A nanobody against a bacterial NIPSNAP domain-containing protein

The target was a bacterial NIPSNAP domain-containing protein: MPTVQLRRYEIEDGQMDVFLPYWKKLIEQREKFGFRVVFAYVDETNNDIVWAVEHDGDFAAAEAEYFHSSERAAALIGAPLVMKGIKVGMASRVV

The starting binder was a nanobody of 120 residues: QWQLVESGGGLVQAGGSLRLSCTASGFIYITEFMGWYRQTAGNEREWVALILPSGVTLYADSVKGRFTISRDNAKNTVYLQMNSLKPEDTAVYYCTALVQEKRNYWRRYWGQGTPVTVSS

The two are predicted to dock like this:
Amino acid sequence: MPTVQLRRYEIEDGQMDVFLPYWKKLIEQREKFGFRVVFAYVDETNNDIVWAVEHDGDFAAAEAEYFHSSERAAALIGAPLVMKGIKVGMASRVV
Amino acid sequence: QWQLVESGGGLVQAGGSLRLSCTASGFIYITEFMGWYRQTAGNEREWVALILPSGVTLYADSVKGRFTISRDNAKNTVYLQMNSLKPEDTAVYYCTALVQEKRNYWRRYWGQGTPVTVSS
Repeated sequence: MPTVQLRRYEIEDGQMDVFLPYWKKLIEQREKFGFRVVFAYVDETNNDIVWAVEHDGDFAAAEAEYFHSSERAAALIGAPLVMKGIKVGMASRVV
Repeated sequence: QWQLVESGGGLVQAGGSLRLSCTASGFIYITEFMGWYRQTAGNEREWVALILPSGVTLYADSVKGRFTISRDNAKNTVYLQMNSLKPEDTAVYYCTALVQEKRNYWRRYWGQGTPVTVSS
């Protein structure tokens, strides 16, 4: 079964529309490293984006390669500066 | 408790230089980006420079070629070398970092700001 990681990004008030284009660009780069988006939702009550990625292989090795990549670095312009926080967890399917 | 502490601001004539420092204090290491923003009165903070854990640096077009960001990871310190300063660089400069507070949680912190005034 693929490894799944759940991610929650806490965004500055009023900045979700500014953030989402950067998030999509980051996801495009992450996908080049074998990740697939499982779901992504804006939590409108809390002004967060909740999303999950999966990987069939060595998740930790692929994530490390992505985090050190020039692709990620290029996609980061502007995006981190509207984030208040990031929460990450490993997930198990229940349905 | 940790915090970001800026220093190095002040008054300088156009064409001059300043070096800003920002040190993270506490028991947590910065494992993501660090960067600088600036803010003029009545305006939103604007991005200036960003440095990634990899050492890659990125700059706003308005400062490219004049400002240099660097970091000393052993000291949890980031520097902004500002050369060829212009009156339009006048602002309060804020350090920011995405700091890992727990194994799986990062939070963005801001410094208190350090004022820079560039006189003509």

Let's begin with the site, numbering each chain sequentially rather than by an antibody scheme. The target offered a helix carrying Arg72, Ala73 and Leu76, a largely hydrophobic loop from Ile77 to Met83, and a strand from Lys84 to Val88, with Glu10 nearby. The binder's CDR1, CDR2 and framework met the helix and loop, while CDR3 paired with the strand. All structures and outcomes here were computed, so they describe predicted interface quality with no experiment behind them.

We start with W106L, in CDR3. The binder's Trp106 made a backbone hydrogen bond with target Ile86 and rested against Ile86 and Val88. Against the starting design, predicted binding was weaker. The nanobody took a different pose, with the leucine only grazing target Leu76 and Leu81. Leucine may have supported the strand pairing less well.

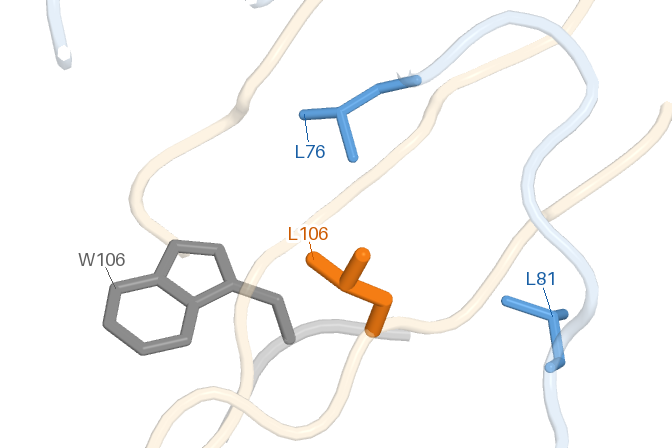
W106L near target Leu76 and Leu81, with the old binder laid onto the new pose, the old side chain gray, the new one orange and target residues blue. Here and below, any dashes link polar atoms that lie close in one sampled model; the discussion ignores those that don't recur across predictions.

Next came R108Q, also in CDR3. Arg108 formed a salt bridge with target Glu12, hydrogen-bonded to the backbone of Leu81 and Met83, and both packed and paired backbones with Lys84. When this was tried, modelled binding rose, and the mutation was carried forward. Gln108 kept only the backbone pairing, but binder Tyr37 gained a hydrogen bond to the backbone of target Ala79, and binder Tyr105 reached target Gly85. The shorter side chain may have let the surrounding interface settle, outweighing the lost salt bridge.

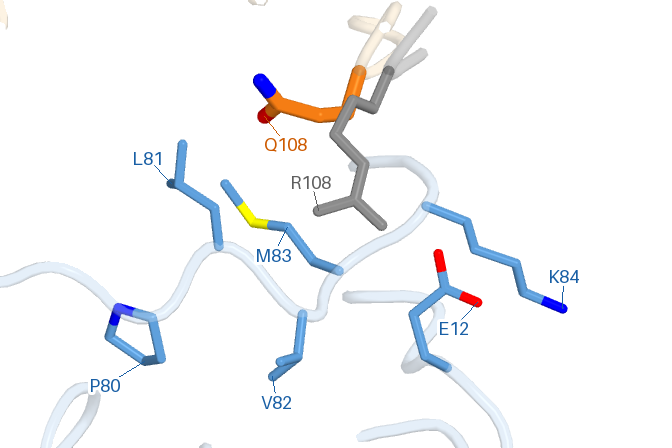
R108Q with target Glu12 and the stretch from Pro80 to Lys84.

Y105S changed a CDR3 tyrosine that hydrogen-bonded to target Glu10 and lay across Glu10, Gly85, Ile86 and Lys87. The variant was predicted to bind less strongly than the best design so far. Serine hardly reached target Ile86 and Lys87, although binder Trp106 gained packing against Ile86. It was probably too small to replace the ring.

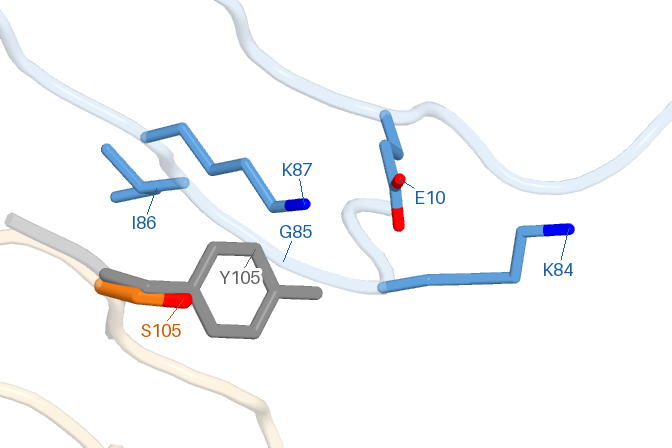
Y105S with target Glu10 and the strand from Lys84 to Lys87.

Over in CDR1, E32D shortened the glutamate that formed a salt bridge with target Arg72. The change helped predicted binding and was kept. Asp32 made the same bridge, while binder Phe33 gained contact with target Leu76, and binder Leu98 with target Met83. Holding the charge on a shorter side chain plausibly drew these hydrophobic neighbours closer.

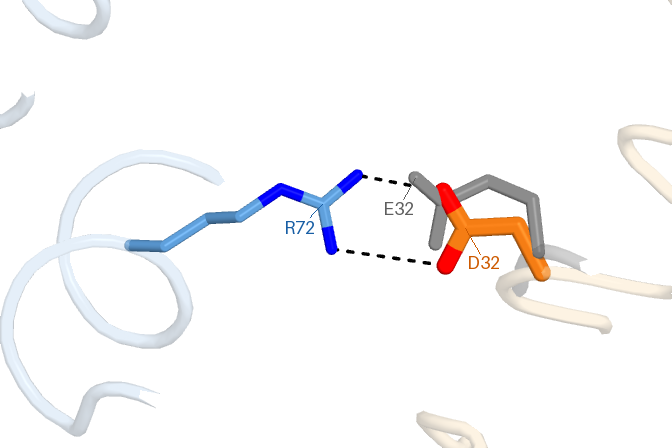
E32D beside target Arg72.

F33M, next door, replaced a ring that sat against target Leu76 and Leu81. Here computed binding stayed about where it was, and Phe33 was retained. Methionine touched both leucines, suggesting that a long, flexible hydrophobic side chain could do much the same job.

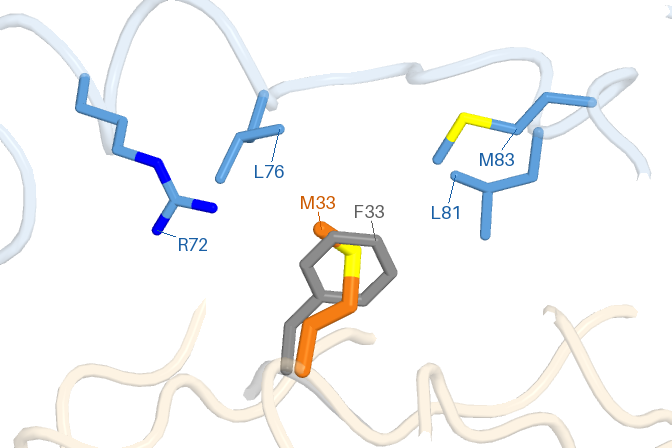
F33M with target Arg72, Leu76, Leu81 and Met83.

Y105D returned to the tyrosine that spanned target Glu10 and the strand from Gly85 to Lys87. Compared with the best design so far, predicted binding was weaker. Aspartate formed a salt bridge with target Lys87 but lost the tyrosine's packing and hydrogen bond. The charge pair apparently did not repay that loss, and an acid near target Glu10 may also have been unfavourable.

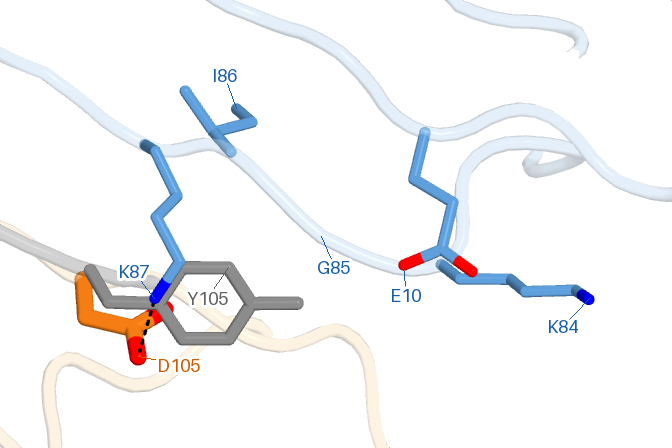
Y105D with target Glu10, Gly85, Ile86 and Lys87.

W106I replaced the CDR3 tryptophan, whose only clear contact at this stage was its backbone hydrogen bond with target Ile86. Binding rose in the model, and the mutation joined R108Q and E32D. Ile106 preserved that bond, and binder Gln108 gained packing against target Leu81. Isoleucine branches close to the backbone and favours an extended strand, which may explain why it fared differently from leucine, though leucine was tried in an earlier design.

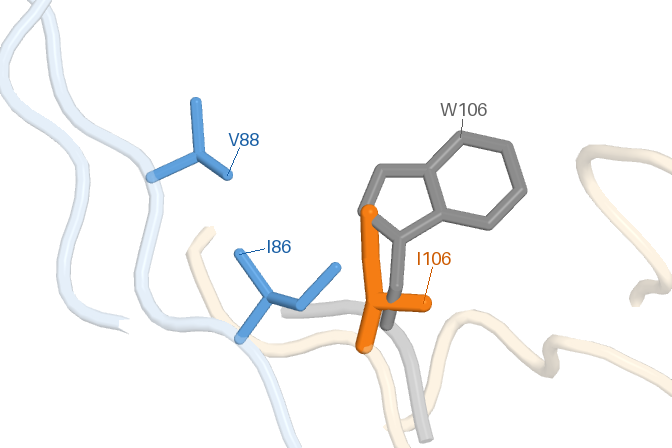
W106I beside target Ile86 and Val88.

F33L again changed the CDR1 ring that contacted target Leu76 and Leu81. This variant was expected to bind less strongly than the best design so far. Leucine kept the contact with Leu76 but lost Leu81. Since methionine had reached both, reach seemed to matter more here than aromatic character.

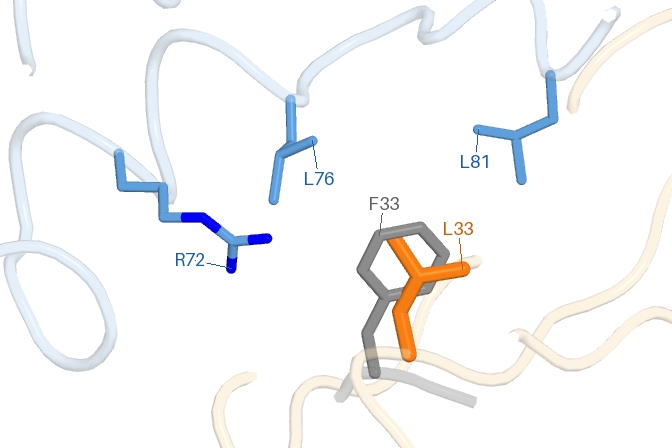
F33L with target Arg72, Leu76 and Leu81.

In CDR2, L58H replaced a leucine nestled against target Ala73, Leu76 and Ile77. The change hurt predicted binding badly. Of those three, histidine kept only Ile77, and binder Gln108 lost its packing against target Leu81. A flat, polar ring was probably a poor match for this aliphatic patch.

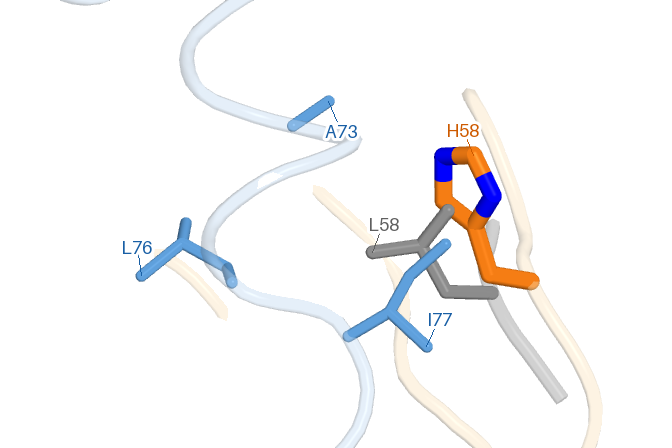
L58H with target Ala73, Leu76 and Ile77.

R107N altered a CDR3 arginine that only brushed target Lys84 and Gly85. Computed binding went down sharply, and the variant could not be placed on the target with any confidence. The arginine's sparse contacts did not explain so large an effect, though asparagine may have disturbed the shape of CDR3.

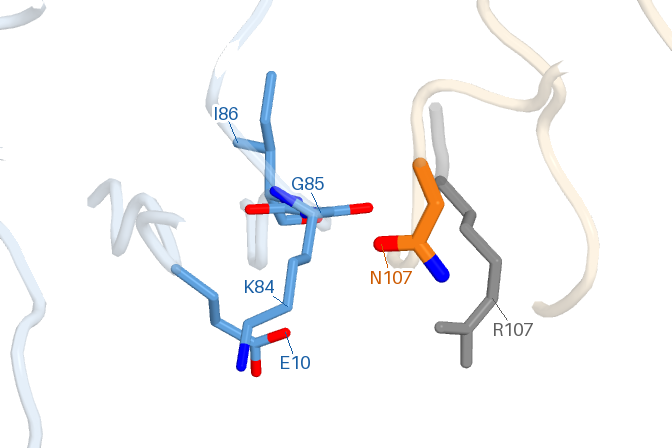
R107N laid onto the earlier design's pose, with target Glu10, Lys84, Gly85 and Ile86.

Y105N put a small amide in place of the tyrosine that bonded to target Glu10 and covered the adjoining strand. Against the best design so far, predicted binding was far weaker. Asparagine packed only against target Lys87, and a new salt bridge from binder Arg107 to target Glu10 did not compensate. As with serine and aspartate, the likely cost was losing a broad ring tipped with a hydroxyl.

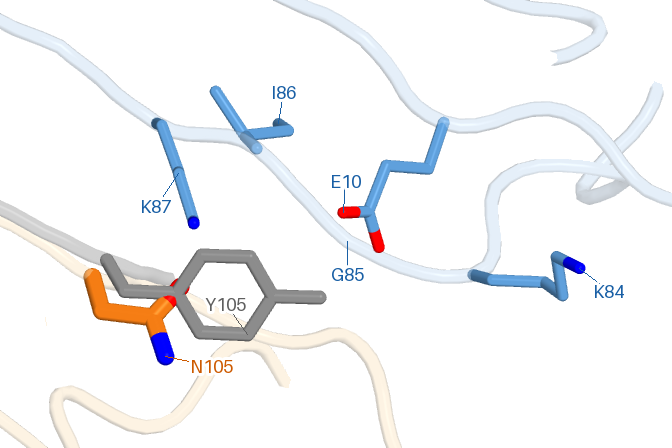
Y105N with target Glu10 and residues Lys84 to Lys87.

D32Y exchanged the CDR1 aspartate paired with target Arg72 for an aromatic residue. With this mutation, modelled binding dropped steeply. Tyrosine leaned on target Phe67, but the salt bridge was gone, and binder Leu52 and Leu58 both lost contact with target Leu76. The bulkier residue may have pushed the binder away from that part of the helix.

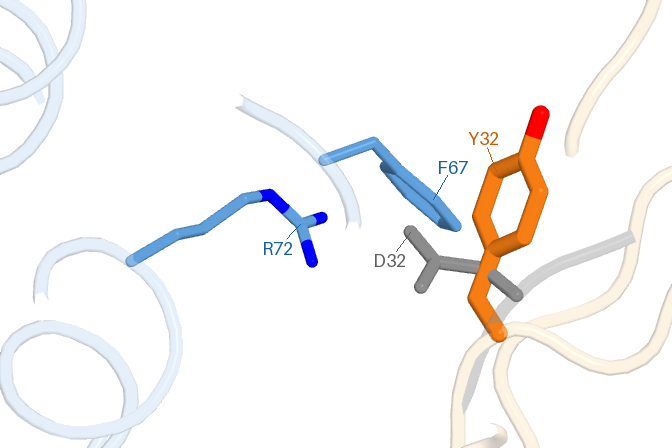
D32Y with target Phe67 and Arg72.

L98I moved the branch point of a CDR3 side chain that rested on target Met83. The variant was predicted to bind far less strongly than the best design so far. Isoleucine found no consistent contact with the target, and binder Gln108 lost its backbone bond with target Lys84, although binder Asp32 picked up target Phe67. Leucine's particular shape seemed to help seat CDR3.

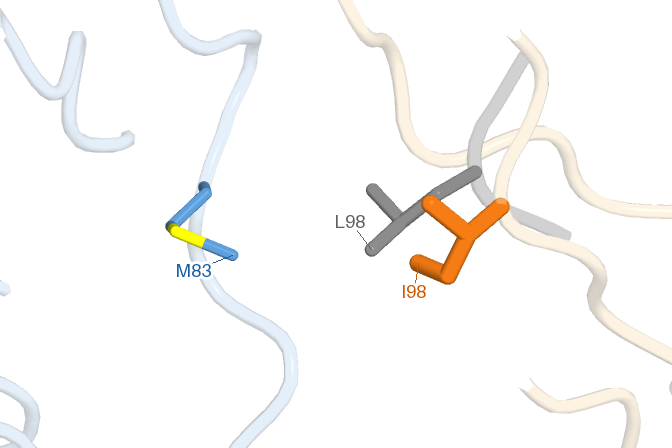
L98I beside target Met83.

L52Y enlarged a CDR2 leucine that lay against target Ala73 and Leu76. The change was very damaging to predicted binding. No reliable pose emerged, so there were no new contacts to read. One possibility is that tyrosine was too large for the space against the helix.

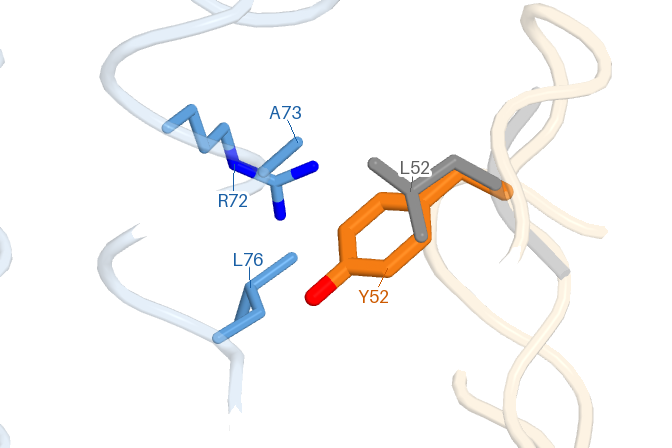
L52Y laid onto the earlier design's pose, with target Arg72, Ala73 and Leu76.

L58Y made the same substitution at the CDR2 leucine touching target Ala73, Leu76 and Ile77. Here computed binding went down a long way. Tyrosine kept Ala73 and Ile77, and binder Pro53 gained target His68, but neither Tyr58 nor binder Leu52 held target Leu76. The backbone bond between binder Gln108 and target Lys84 also went. Together with histidine, this suggested that rings fitted the patch less well than leucine.

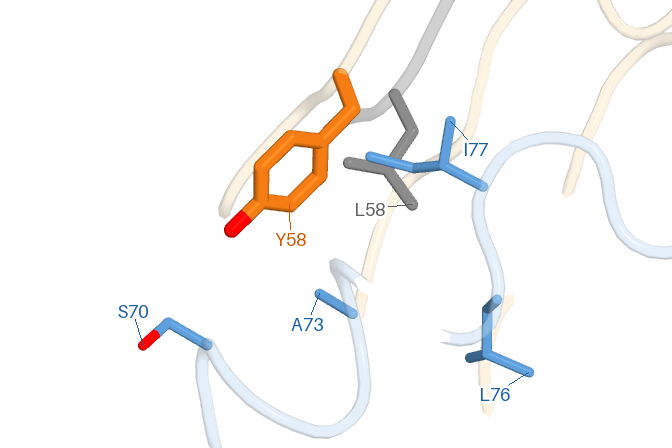
L58Y with target Ser70, Ala73, Leu76 and Ile77.

R107Q revisited the arginine that lightly touched target Lys84 and Gly85. Relative to the best design so far, predicted binding was weaker. Glutamine made the same glancing contacts, leaving the result unexplained. Both amides tried here removed a positive charge, which may have mattered near target Glu10.

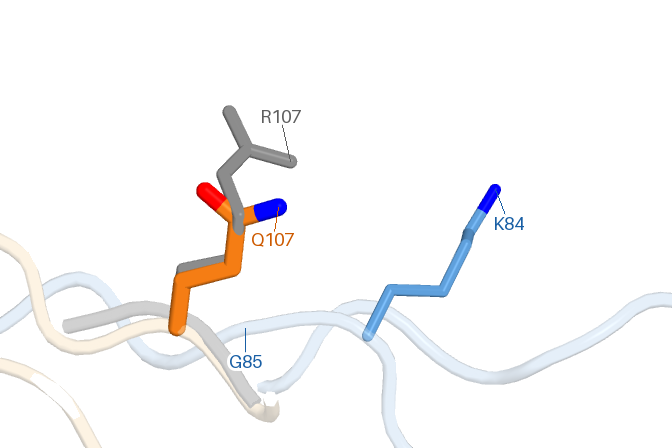
R107Q beside target Lys84 and Gly85.

D32E restored the starting glutamate in place of the aspartate bridged to target Arg72. In the model, binding fell sharply. Glutamate still formed the salt bridge, so that contact alone did not explain the gap. The direction agreed with E32D, suggesting that the acid's length mattered as well as its charge.

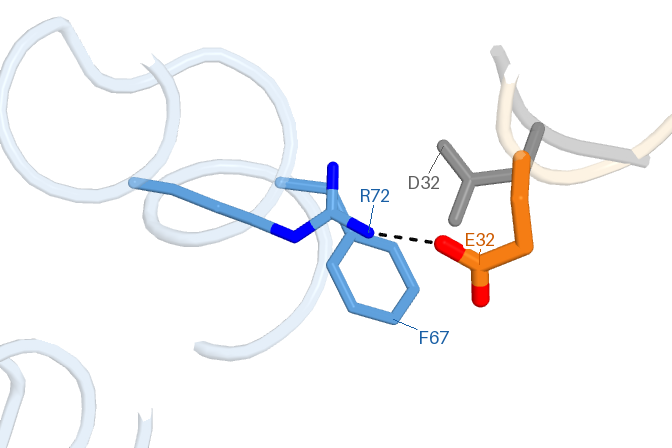
D32E with target Phe67 and Arg72.

The best design overall carried E32D, W106I and R108Q. Its predicted binding was far better than that of the start, and its interface was modelled with confidence. This was its sequence: QWQLVESGGGLVQAGGSLRLSCTASGFIYITDFMGWYRQTAGNEREWVALILPSGVTLYADSVKGRFTISRDNAKNTVYLQMNSLKPEDTAVYYCTALVQEKRNYIRQYWGQGTPVTVSS

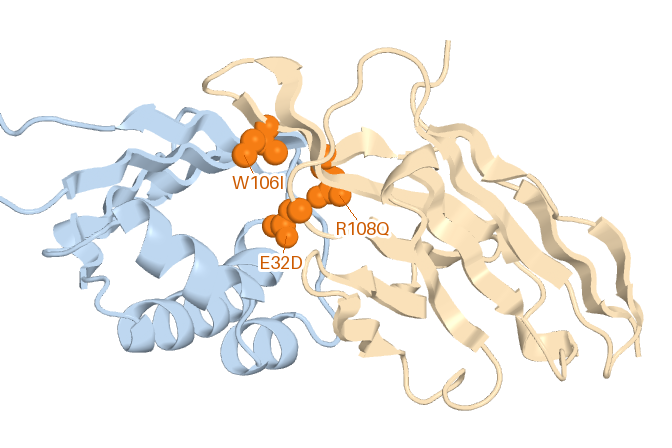
The whole final complex, with the target pale blue, the binder pale orange and the side chains changed by E32D, W106I and R108Q as orange spheres.

So what did this target want from a binder? At the helix and loop, the predictions favoured a short acid at binder position 32, facing target Arg72, and a hydrophobic residue at 33 long enough to reach target Leu76 and Leu81, either phenylalanine or methionine. They favoured leucines at binder positions 52 and 58 against target Ala73 and Leu76, and at 98 against target Met83. The binder's framework residues Tyr37, Trp47 and Trp110 also covered the loop, but were never varied.

Along the target strand, the predictions favoured backbone pairing through binder positions 104, 106 and 108, with tyrosine at 105 reaching target Glu10, isoleucine at 106, arginine at 107 and glutamine at 108. The things to avoid, by these predictions, were rings in place of the CDR2 leucines, small polar residues at 105, amides at 107 and larger residues at 32. Even swaps that looked conservative, such as isoleucine at 98 or leucine at 33, were computed to weaken binding, so the shape of a side chain appeared to count alongside its chemistry.